# Substitutions in a minibinder modelled against a Burkholderia DnaB-like helicase N-terminal domain-containing protein

The starting design was a 72-residue minibinder that lay against a largely helical face of its target, a DnaB-like helicase N-terminal domain-containing protein from Burkholderia. All structures and binding outcomes here were predicted in silico, and none was measured.

Target sequence: MLIDETDEYTFGEQIVLNAYLCRMARADTDWAWLCPADFSHDLHGRIFRHIRKLACEGTEHNVATVLDSMLTDRRSCVTPAVREYVEWLADGLPLPIAATQRAFHAFMQSTVSRRLHALTGAHAE

Starting design: SEEEYFEAFDKIDSYLQNGEIDKAEEALEEFVREASGKENPEIVRQVKGQFNFMISFYRYLEERHRRRRRRR

Structure prediction before any mutation:
């Protein structure tokens, strides 16, 4: 696997990408605040960039379409290992309830805390 | 405020962890109503987006567990 870390924060990023690959990532405006830069792993950011691009274009975002989109982008560097990882994120990632909830909470709390702090700081309160 | 945000976040997350999605939605609506007259509209929009994502994710997680049980 290209990403060997199993810490809770890495798992949280994997969980979010799983949700998008499995049709949760709609191009709805109410929660389209997440950005590729919110991911600490470069590969996760690249995968999400293509998910968001497809959603903005009104195209389905699943394993096949995301990989096709990445293949047309020279900077995405799709290798057999990357393909296997994206497939695993969608179909092979275990989602035990308690661990999944903890990892999702940690990712959401950290990401939004950083962005909210930046927004509040810019407005001086 | 940041403190009000974290209180709402913890409240909503607690409801979601307990499977009380309707209560989480009510808490979100209450937060948005209370914040809309007080806070920067962009901040309110960002927080609303986050809370909606959290609710949608927990619905997805419940649906996925149901499907995995059927496949077994």
């Amino acid at each position: 696997m290209l990403i060997d870390e199993t810490d809770e924060y890495t798992f949280g990023e994997q969980i979010v990408l799983n949700a998008y690959l499995c049709r949760m990532a709609r191009a709805d405006t109410d929660w389209a605040w997440l950005c590729p830069a919110d991911f600490s792993h470069d590969l996760h950011g690249r995968i999400f960039r293509h998910i968001r691009k497809l959603a903005c274009e009104g195209t389905e975002h699943n394993v096949a379409t995301v990989l096709d989109s990445m293949l047309t982008d020279r900077r995405s560097c799709v290798t057999p290992a990357v393909r296997e990882y994206v497939e695993w994120l969608a179909d092979g990632l275990p989602l035990p309830i308690a661990a999944t909830q903890r990892a999702f909470h940690a990712f959401m709390q950290s990401t939004v805390s950083r962005r909210l702090h930046a927004l509040t700081g810019a407005h001086a309160e | 405020s940041e403190e009000e945000y974290f209180e709402a976040f913890d409240k909503i997350d607690s409801y979601l962890q307990n499977g009380e999605i309707d209560k989480a939605e009510e808490a979100l609506e209450e937060f948005v109503r209370e914040a809309s007259g007080k806070e920067n509209p962009e901040i309110v929009r960002q927080v609303k987006g986050q809370f909606n994502f959290m609710i949608s994710f927990y619905r997805y997680l419940e649906e996925r567990h149901r499907r995995r049980r059927r496949r077994r």

From the binder's first helix, Tyr5, Phe6, Phe9, Asp13 and Gln17 ran along the target helix spanning Gln101 to Leu116. From its third helix, Phe53, Met54, Phe57 and Tyr58 gathered around target Phe104, while Tyr60 reached target Asn18. Each round was built on, and compared with, the best design so far, called the parent.

## 1. F57Y

For F57Y, the predicted binding verdict was neutral. Like phenylalanine, tyrosine in this third-helix position lay against target Ile15, Ala19, Met24, Thr100 and Phe104. Its hydroxyl brought no evident benefit, and binder Tyr60 lost its hydrogen bond to target Asn18. The parent was retained.

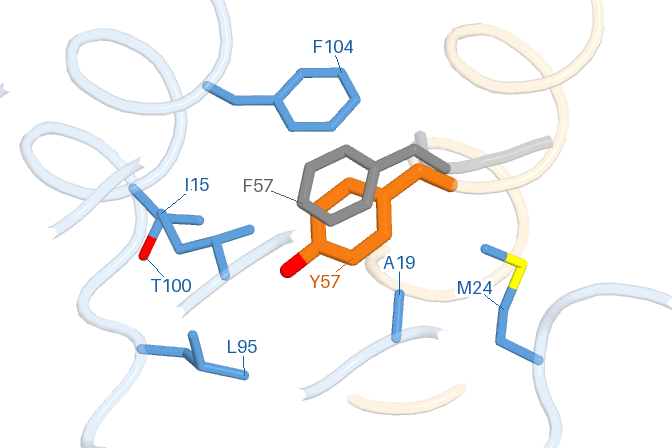
F57Y near target Ile15, Ala19 and Phe104, with the old side chain gray, the new one orange and target residues blue. Only one of the repeated predictions is pictured each time, with dashes for its possible hydrogen bonds; the discussion ignores those that don't recur across predictions.

## 2. R45A

R45A gave no appreciable change in predicted binding. Arg45, on the third helix, had only grazed target Asp30, and alanine made no lasting contact. The arginine therefore seemed to contribute little, though the substitution was not kept.

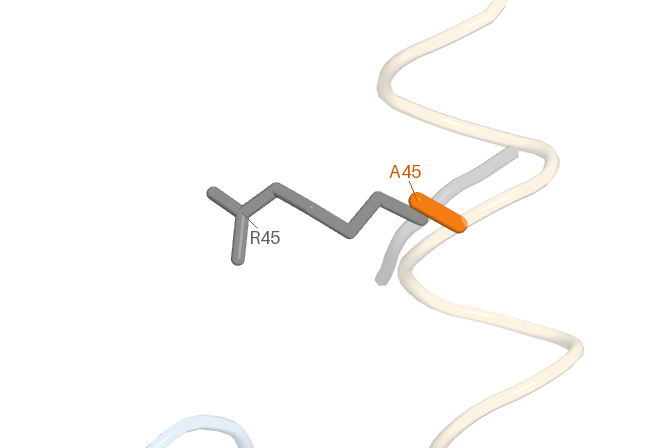
R45A, with no target residue near enough to be drawn.

## 3. D13Y

The D13Y variant showed essentially unchanged predicted binding. Tyrosine still rested on target His105 but lacked the aspartate's hydrogen bond to it. New contacts elsewhere, including a salt bridge from binder Arg45 to target Asp30, may have compensated. Asp13 was retained.

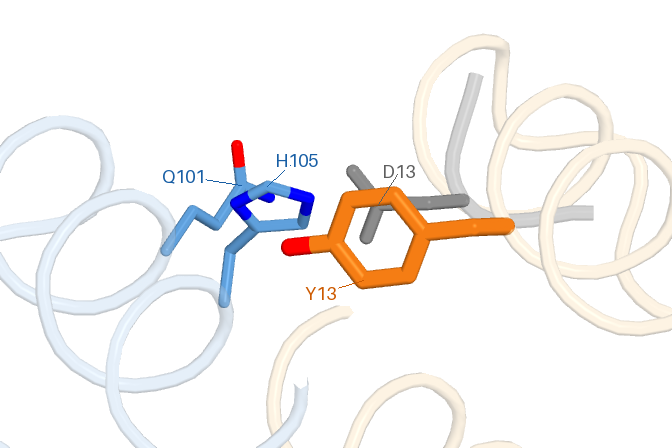
D13Y beside target Gln101 and His105.

## 4. Y60R

When Y60R was introduced, predicted binding was impaired. Tyr60 had hydrogen-bonded to target Asn18 while covering Ala19, Cys22 and Met24, whereas arginine kept only Met24. A flexible, charged chain was probably a poor replacement for a ring on this mostly nonpolar patch, and it was discarded.

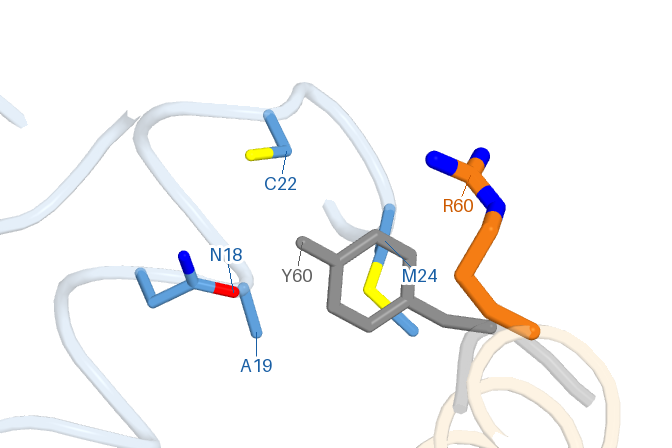
Y60R with target Asn18, Ala19, Cys22 and Met24.

## 5. D10N and F53L

For D10N with F53L, the computed verdict was unfavorable, and neither was kept. Asp10 had only brushed target His105, but Phe53 had nestled among target Tyr20, Met24, Trp31, Phe104 and Met108. The variant could not be placed reliably. Loss of the ring was the likelier cause, although the pairing left this unproven.

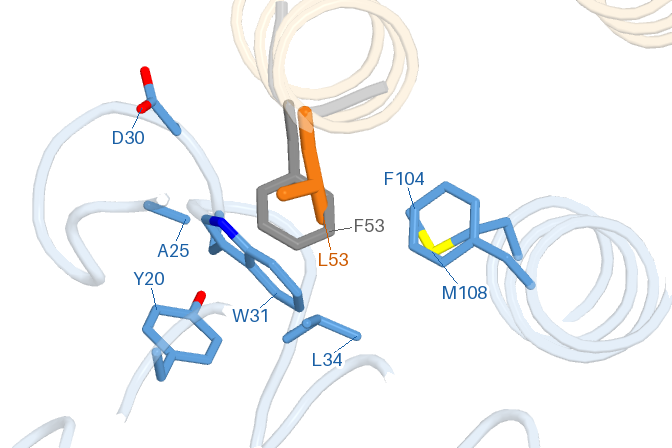
F53L among target Tyr20, Trp31, Phe104 and Met108.

## 6. F53K and R64S

F53K with R64S gave a much worse predicted binder, with no dependable binding geometry, and was dropped. Lysine put a charge where Phe53 had met aromatic and nonpolar target residues, while serine shortened a side chain that had leaned on target Leu95. Either could have contributed.

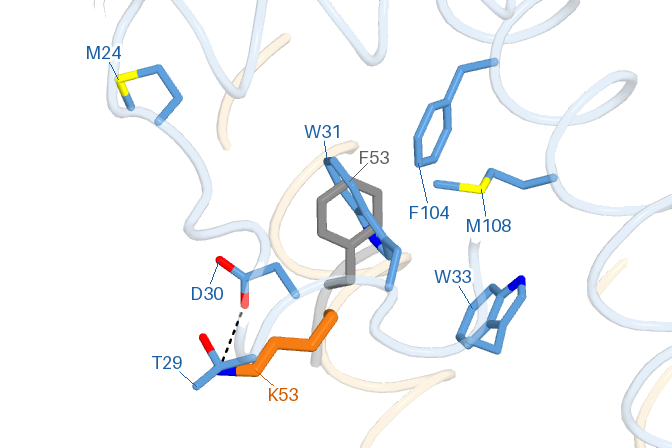
F53K near target Trp31, Trp33, Phe104 and Met108.

## 7. I43Y

The I43Y variant showed about the same modelled binding as the parent. At this third-helix site, tyrosine traded isoleucine's contact with target Leu119 for Leu116 and Thr120. The site apparently had room for a ring without rewarding it, and Ile43 stayed.

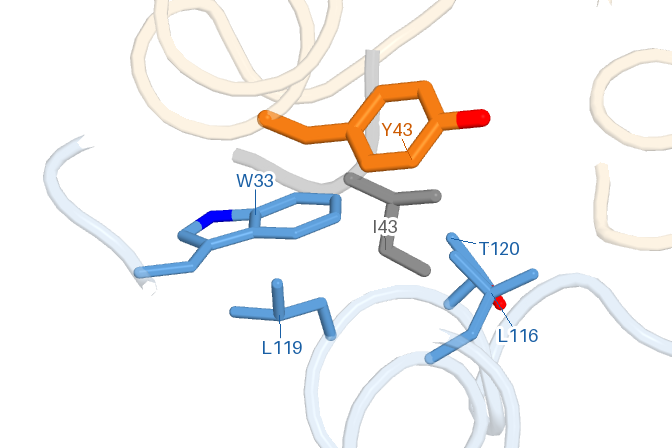
I43Y with target Trp33, Leu116, Leu119 and Thr120.

## 8. F9L and R68M

Introducing F9L and R68M reduced predicted binding, so both were set aside. Phe9 had spanned target His105, Met108 and Gln109, whereas leucine merely skimmed Leu116. Neither residue at binder position 68 engaged the target consistently, which pointed toward the lost ring as the cause.

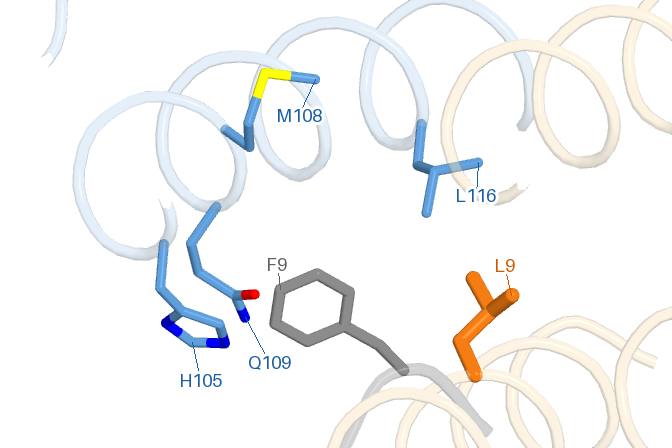
F9L with target His105, Met108, Gln109 and Leu116.

## 9. F9E and R64F

For F9E with R64F, the predicted verdict was unfavorable, and the parent stood. Glutamate brought a charge to the ring's site beside target Met108, and phenylalanine replaced the arginine next to target Leu95. The complex was too uncertain to read new contacts or separate the two effects.

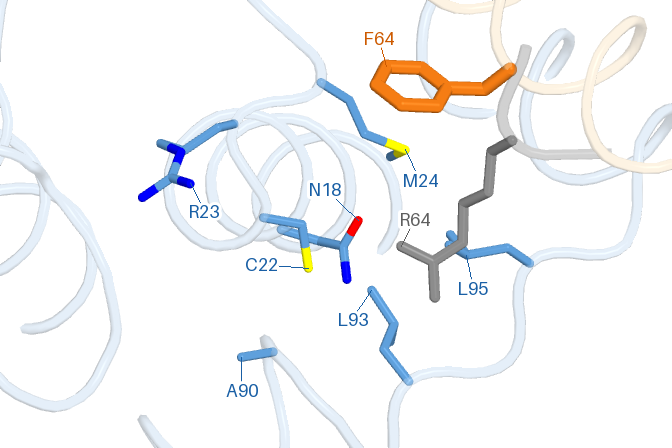
R64F near target Cys22, Leu93 and Leu95.

## 10. E2H

E2H gave a better predicted binder and was carried forward. Glu2, at the start of the first helix, had made only glancing contact with target Ser113 and His117. Histidine settled on target Leu116 and Thr120 and hydrogen-bonded to the latter, while binder Phe6 also reached Leu116. A ring able both to pack and to hydrogen-bond plausibly secured this end of the helix.

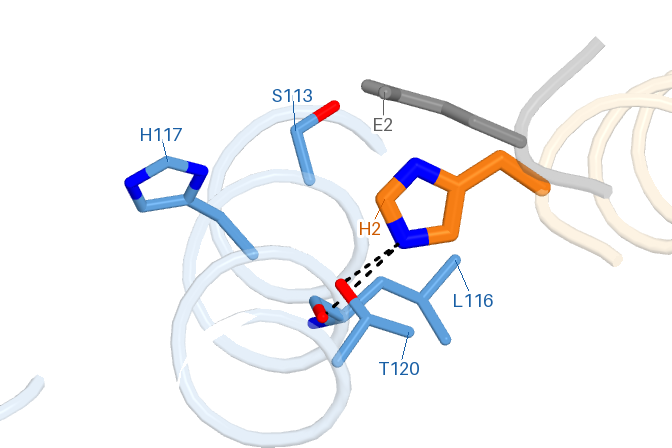
E2H with target Ser113, Leu116, His117 and Thr120.

## 11. N52K and S56A

The N52K/S56A variant showed improved predicted binding and became the parent. On the third helix, Asn52 had lacked a stable partner, and Ser56 had only skirted target Met24 and Ala25. Lysine now lightly touched target Asp30, a complementary charge, and alanine sat against target Trp31. Alanine also favors helices and has no hydroxyl to bury, but neither substitution was tested alone.

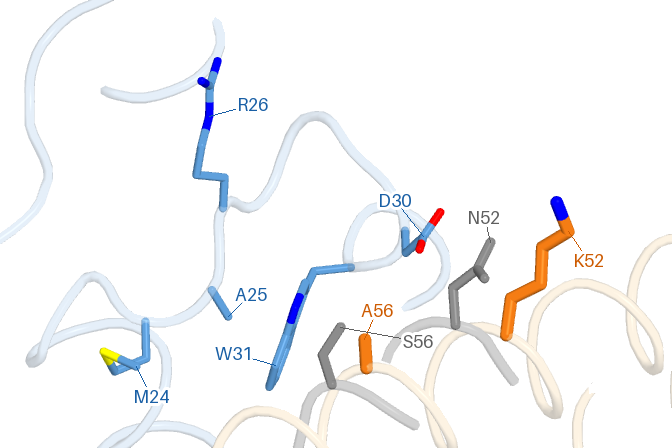
S56A and N52K near target Met24, Asp30 and Trp31.

## 12. F57W

With F57W introduced, predicted binding weakened. In this parent, Phe57 touched target Ile15, Val16, Ala19, Trp31, Thr100 and Phe104, and tryptophan lost Val16, Ala19 and Trp31. Since tyrosine had been tolerated, the pocket seemed to fit a single ring better than a fused pair. Phe57 was retained.

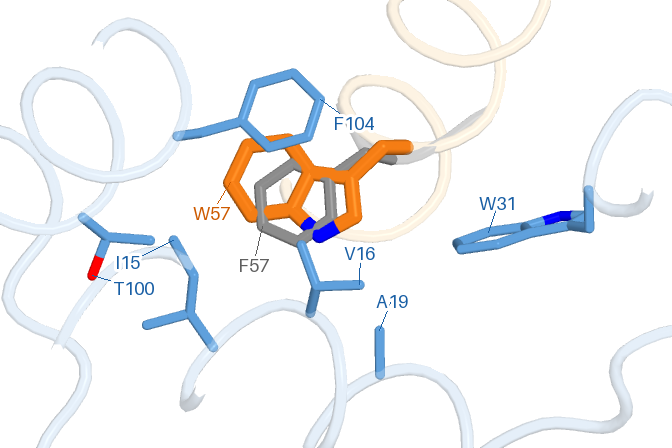
F57W among target Ile15, Val16, Ala19, Trp31 and Phe104.

## 13. F9R and M54V

For F9R with M54V, the computed verdict was strongly unfavorable, and both were rejected. No trustworthy bound arrangement emerged. Phe9 and Met54 had both rested on target Met108, with Met54 also meeting Phe104. A charged arginine and a short, branched valine may together have undermined this hydrophobic center.

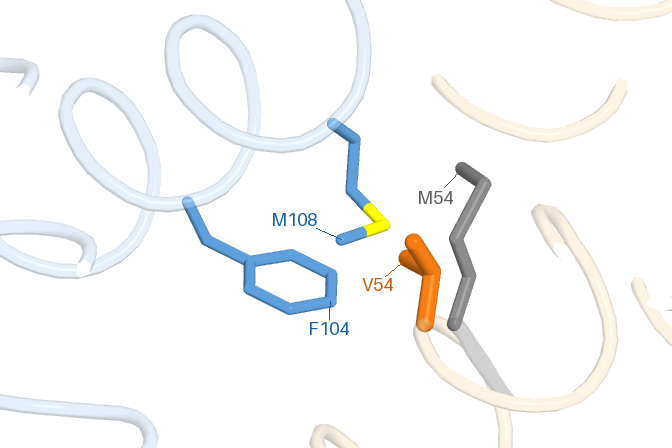
M54V, overlaid on the parent's pose, beside target Phe104 and Met108.

## 14. D10N and Q50A

D10N with Q50A gave a better predicted binder, and both were carried forward. Asn10, like the aspartate, only grazed target His105. Ala50 kept the contact with target Trp33 but gave up glutamine's packing on Val112 and its hydrogen bond to the Met108 backbone. Contacts with target Met24 also disappeared elsewhere, so the contacts did not explain the gain. The result did suggest that F53L had caused the decline in round 5.

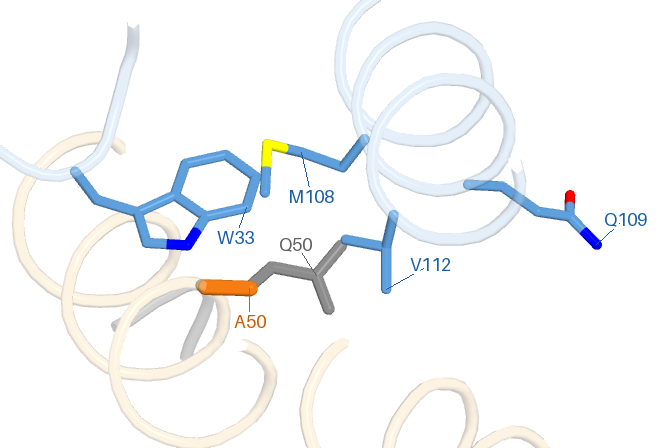
Q50A with target Trp33, Met108, Gln109 and Val112.

## 15. F9L

The F9L variant showed sharply reduced predicted binding and was discarded. Leucine left target His105, Met108 and Gln109 and only brushed Val112, while binder Phe53 lost target Tyr20 and Leu34. Because this substitution stood alone, it indicated that hydrophobicity was not enough at position 9, where the broad, flat ring probably mattered.

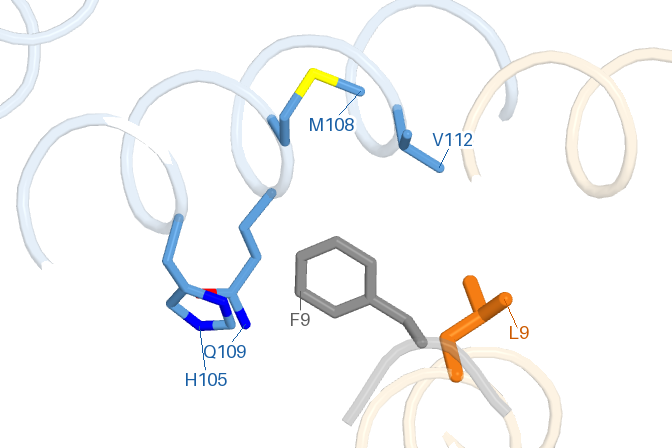
F9L with target His105, Met108, Gln109 and Val112.

## 16. Q46E

When Q46E was introduced, predicted binding hardly moved. Glutamate preserved the hydrogen bonds to target Trp33 and the packing on Leu119, and turned the hydrogen bond with Arg115 into a salt bridge. The cost of desolvating a charge may have offset that pairing. Gln46 remained.

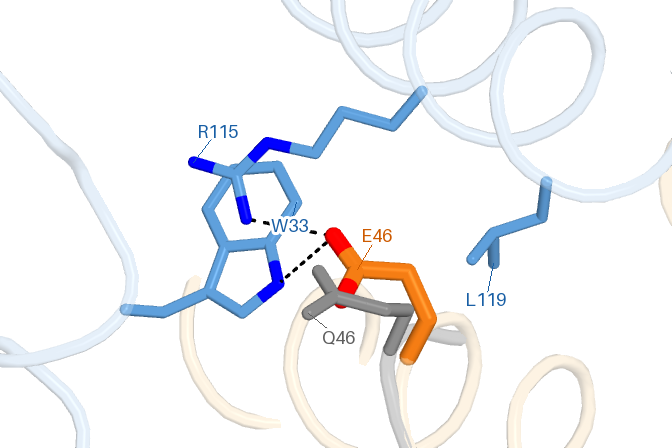
Q46E with target Trp33, Arg115 and Leu119.

## 17. Q17M and Y58F

For Q17M with Y58F, the predicted verdict was strongly unfavorable, and the parent stood. Methionine at binder position 17 touched target His105 in place of Gln101, while Phe58 kept tyrosine's contacts with target Gln101 and Phe104. Both substitutions removed polar groups near Gln101, a possible cause, although no lost hydrogen bond was seen.

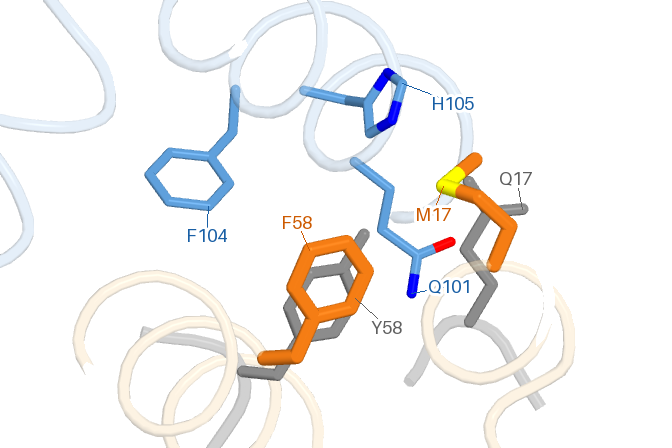
Y58F and Q17M with target Gln101, Phe104 and His105.

## 18. S1G and F9L

S1G with F9L gave a much worse predicted binder and was not kept. Neither residue at the binder's N-terminus held onto the target. Leu9 reached target His105 and Gln109 this time but still missed Met108. Given round 15, F9L probably accounted for the loss.

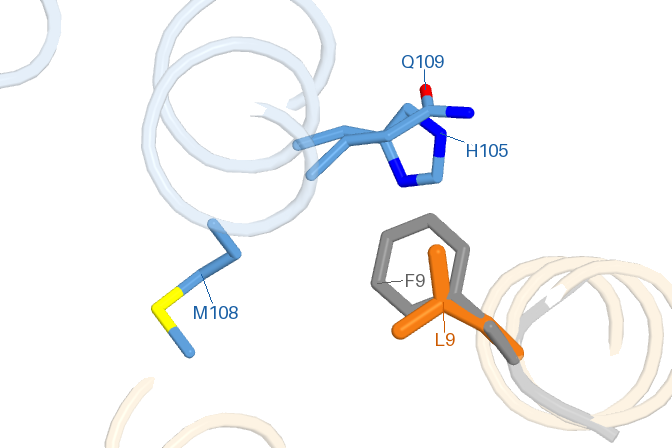
F9L with target His105, Met108 and Gln109.

## 19. F6M and Y58F

The F6M/Y58F variant showed reduced predicted binding and was discarded. Met6 lay on target Gln109, which Phe6 had only grazed, and Phe58 again kept target Gln101 and Phe104. Elsewhere, binder Gln17 lost target Gln101 and binder Ile43 lost target Leu116. This second decline involving Y58F suggested a role for the hydroxyl without isolating it.

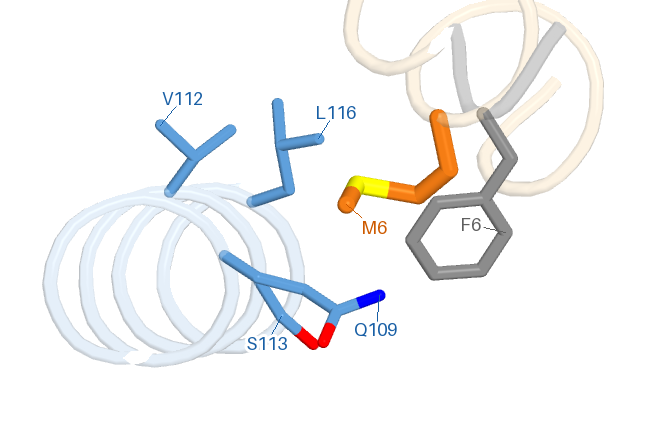
F6M with target Gln109, Val112, Ser113 and Leu116.

## The final design and what the target favors

The best design came from round 14 and carried E2H, D10N, Q50A, N52K and S56A. Its interface was modelled with confidence, and its predicted binding was far better than that of the start.

Final design: SHEEYFEAFNKIDSYLQNGEIDKAEEALEEFVREASGKENPEIVRQVKGAFKFMIAFYRYLEERHRRRRRRR

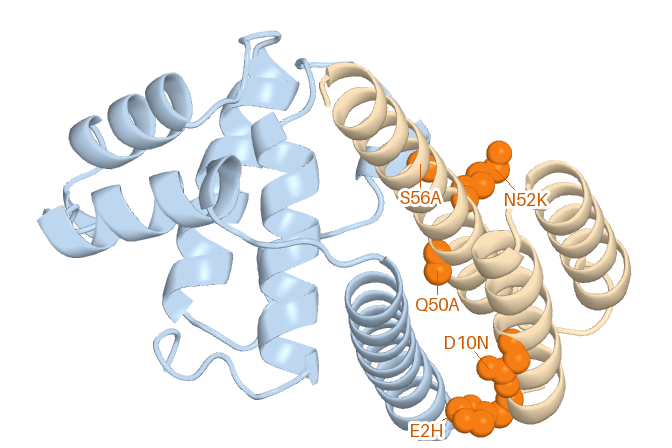
The final complex, with the target pale blue, the binder pale orange and the substituted side chains as orange spheres.

The predictions favored an aromatic core on the binder: Phe9 against target His105, Met108 and Gln109, Phe53 among target Tyr20, Trp31, Phe104 and Met108, and a single ring at position 57 against target Ile15, Ala19 and Phe104. Binder Met54 and Tyr58 flanked this core, and Tyr60 supplied both packing and a hydrogen bond to target Asn18.

Around the core, the predictions favored histidine at binder position 2, although its contacts did not persist in the final model. They also favored, as pairs, Lys52 with Ala56 near target Asp30 and Trp31, and Asn10 with Ala50, the latter against target Trp33. Binder positions 13, 43, 45 and 46 tolerated the alternatives tried.

The clearest substitutions to avoid were leucine at position 9, tryptophan at 57 and arginine at 60. Charges at 9 or 53, leucine at 53 and removal of the Tyr58 hydroxyl were also disfavored in the predictions, though only in combination with other changes.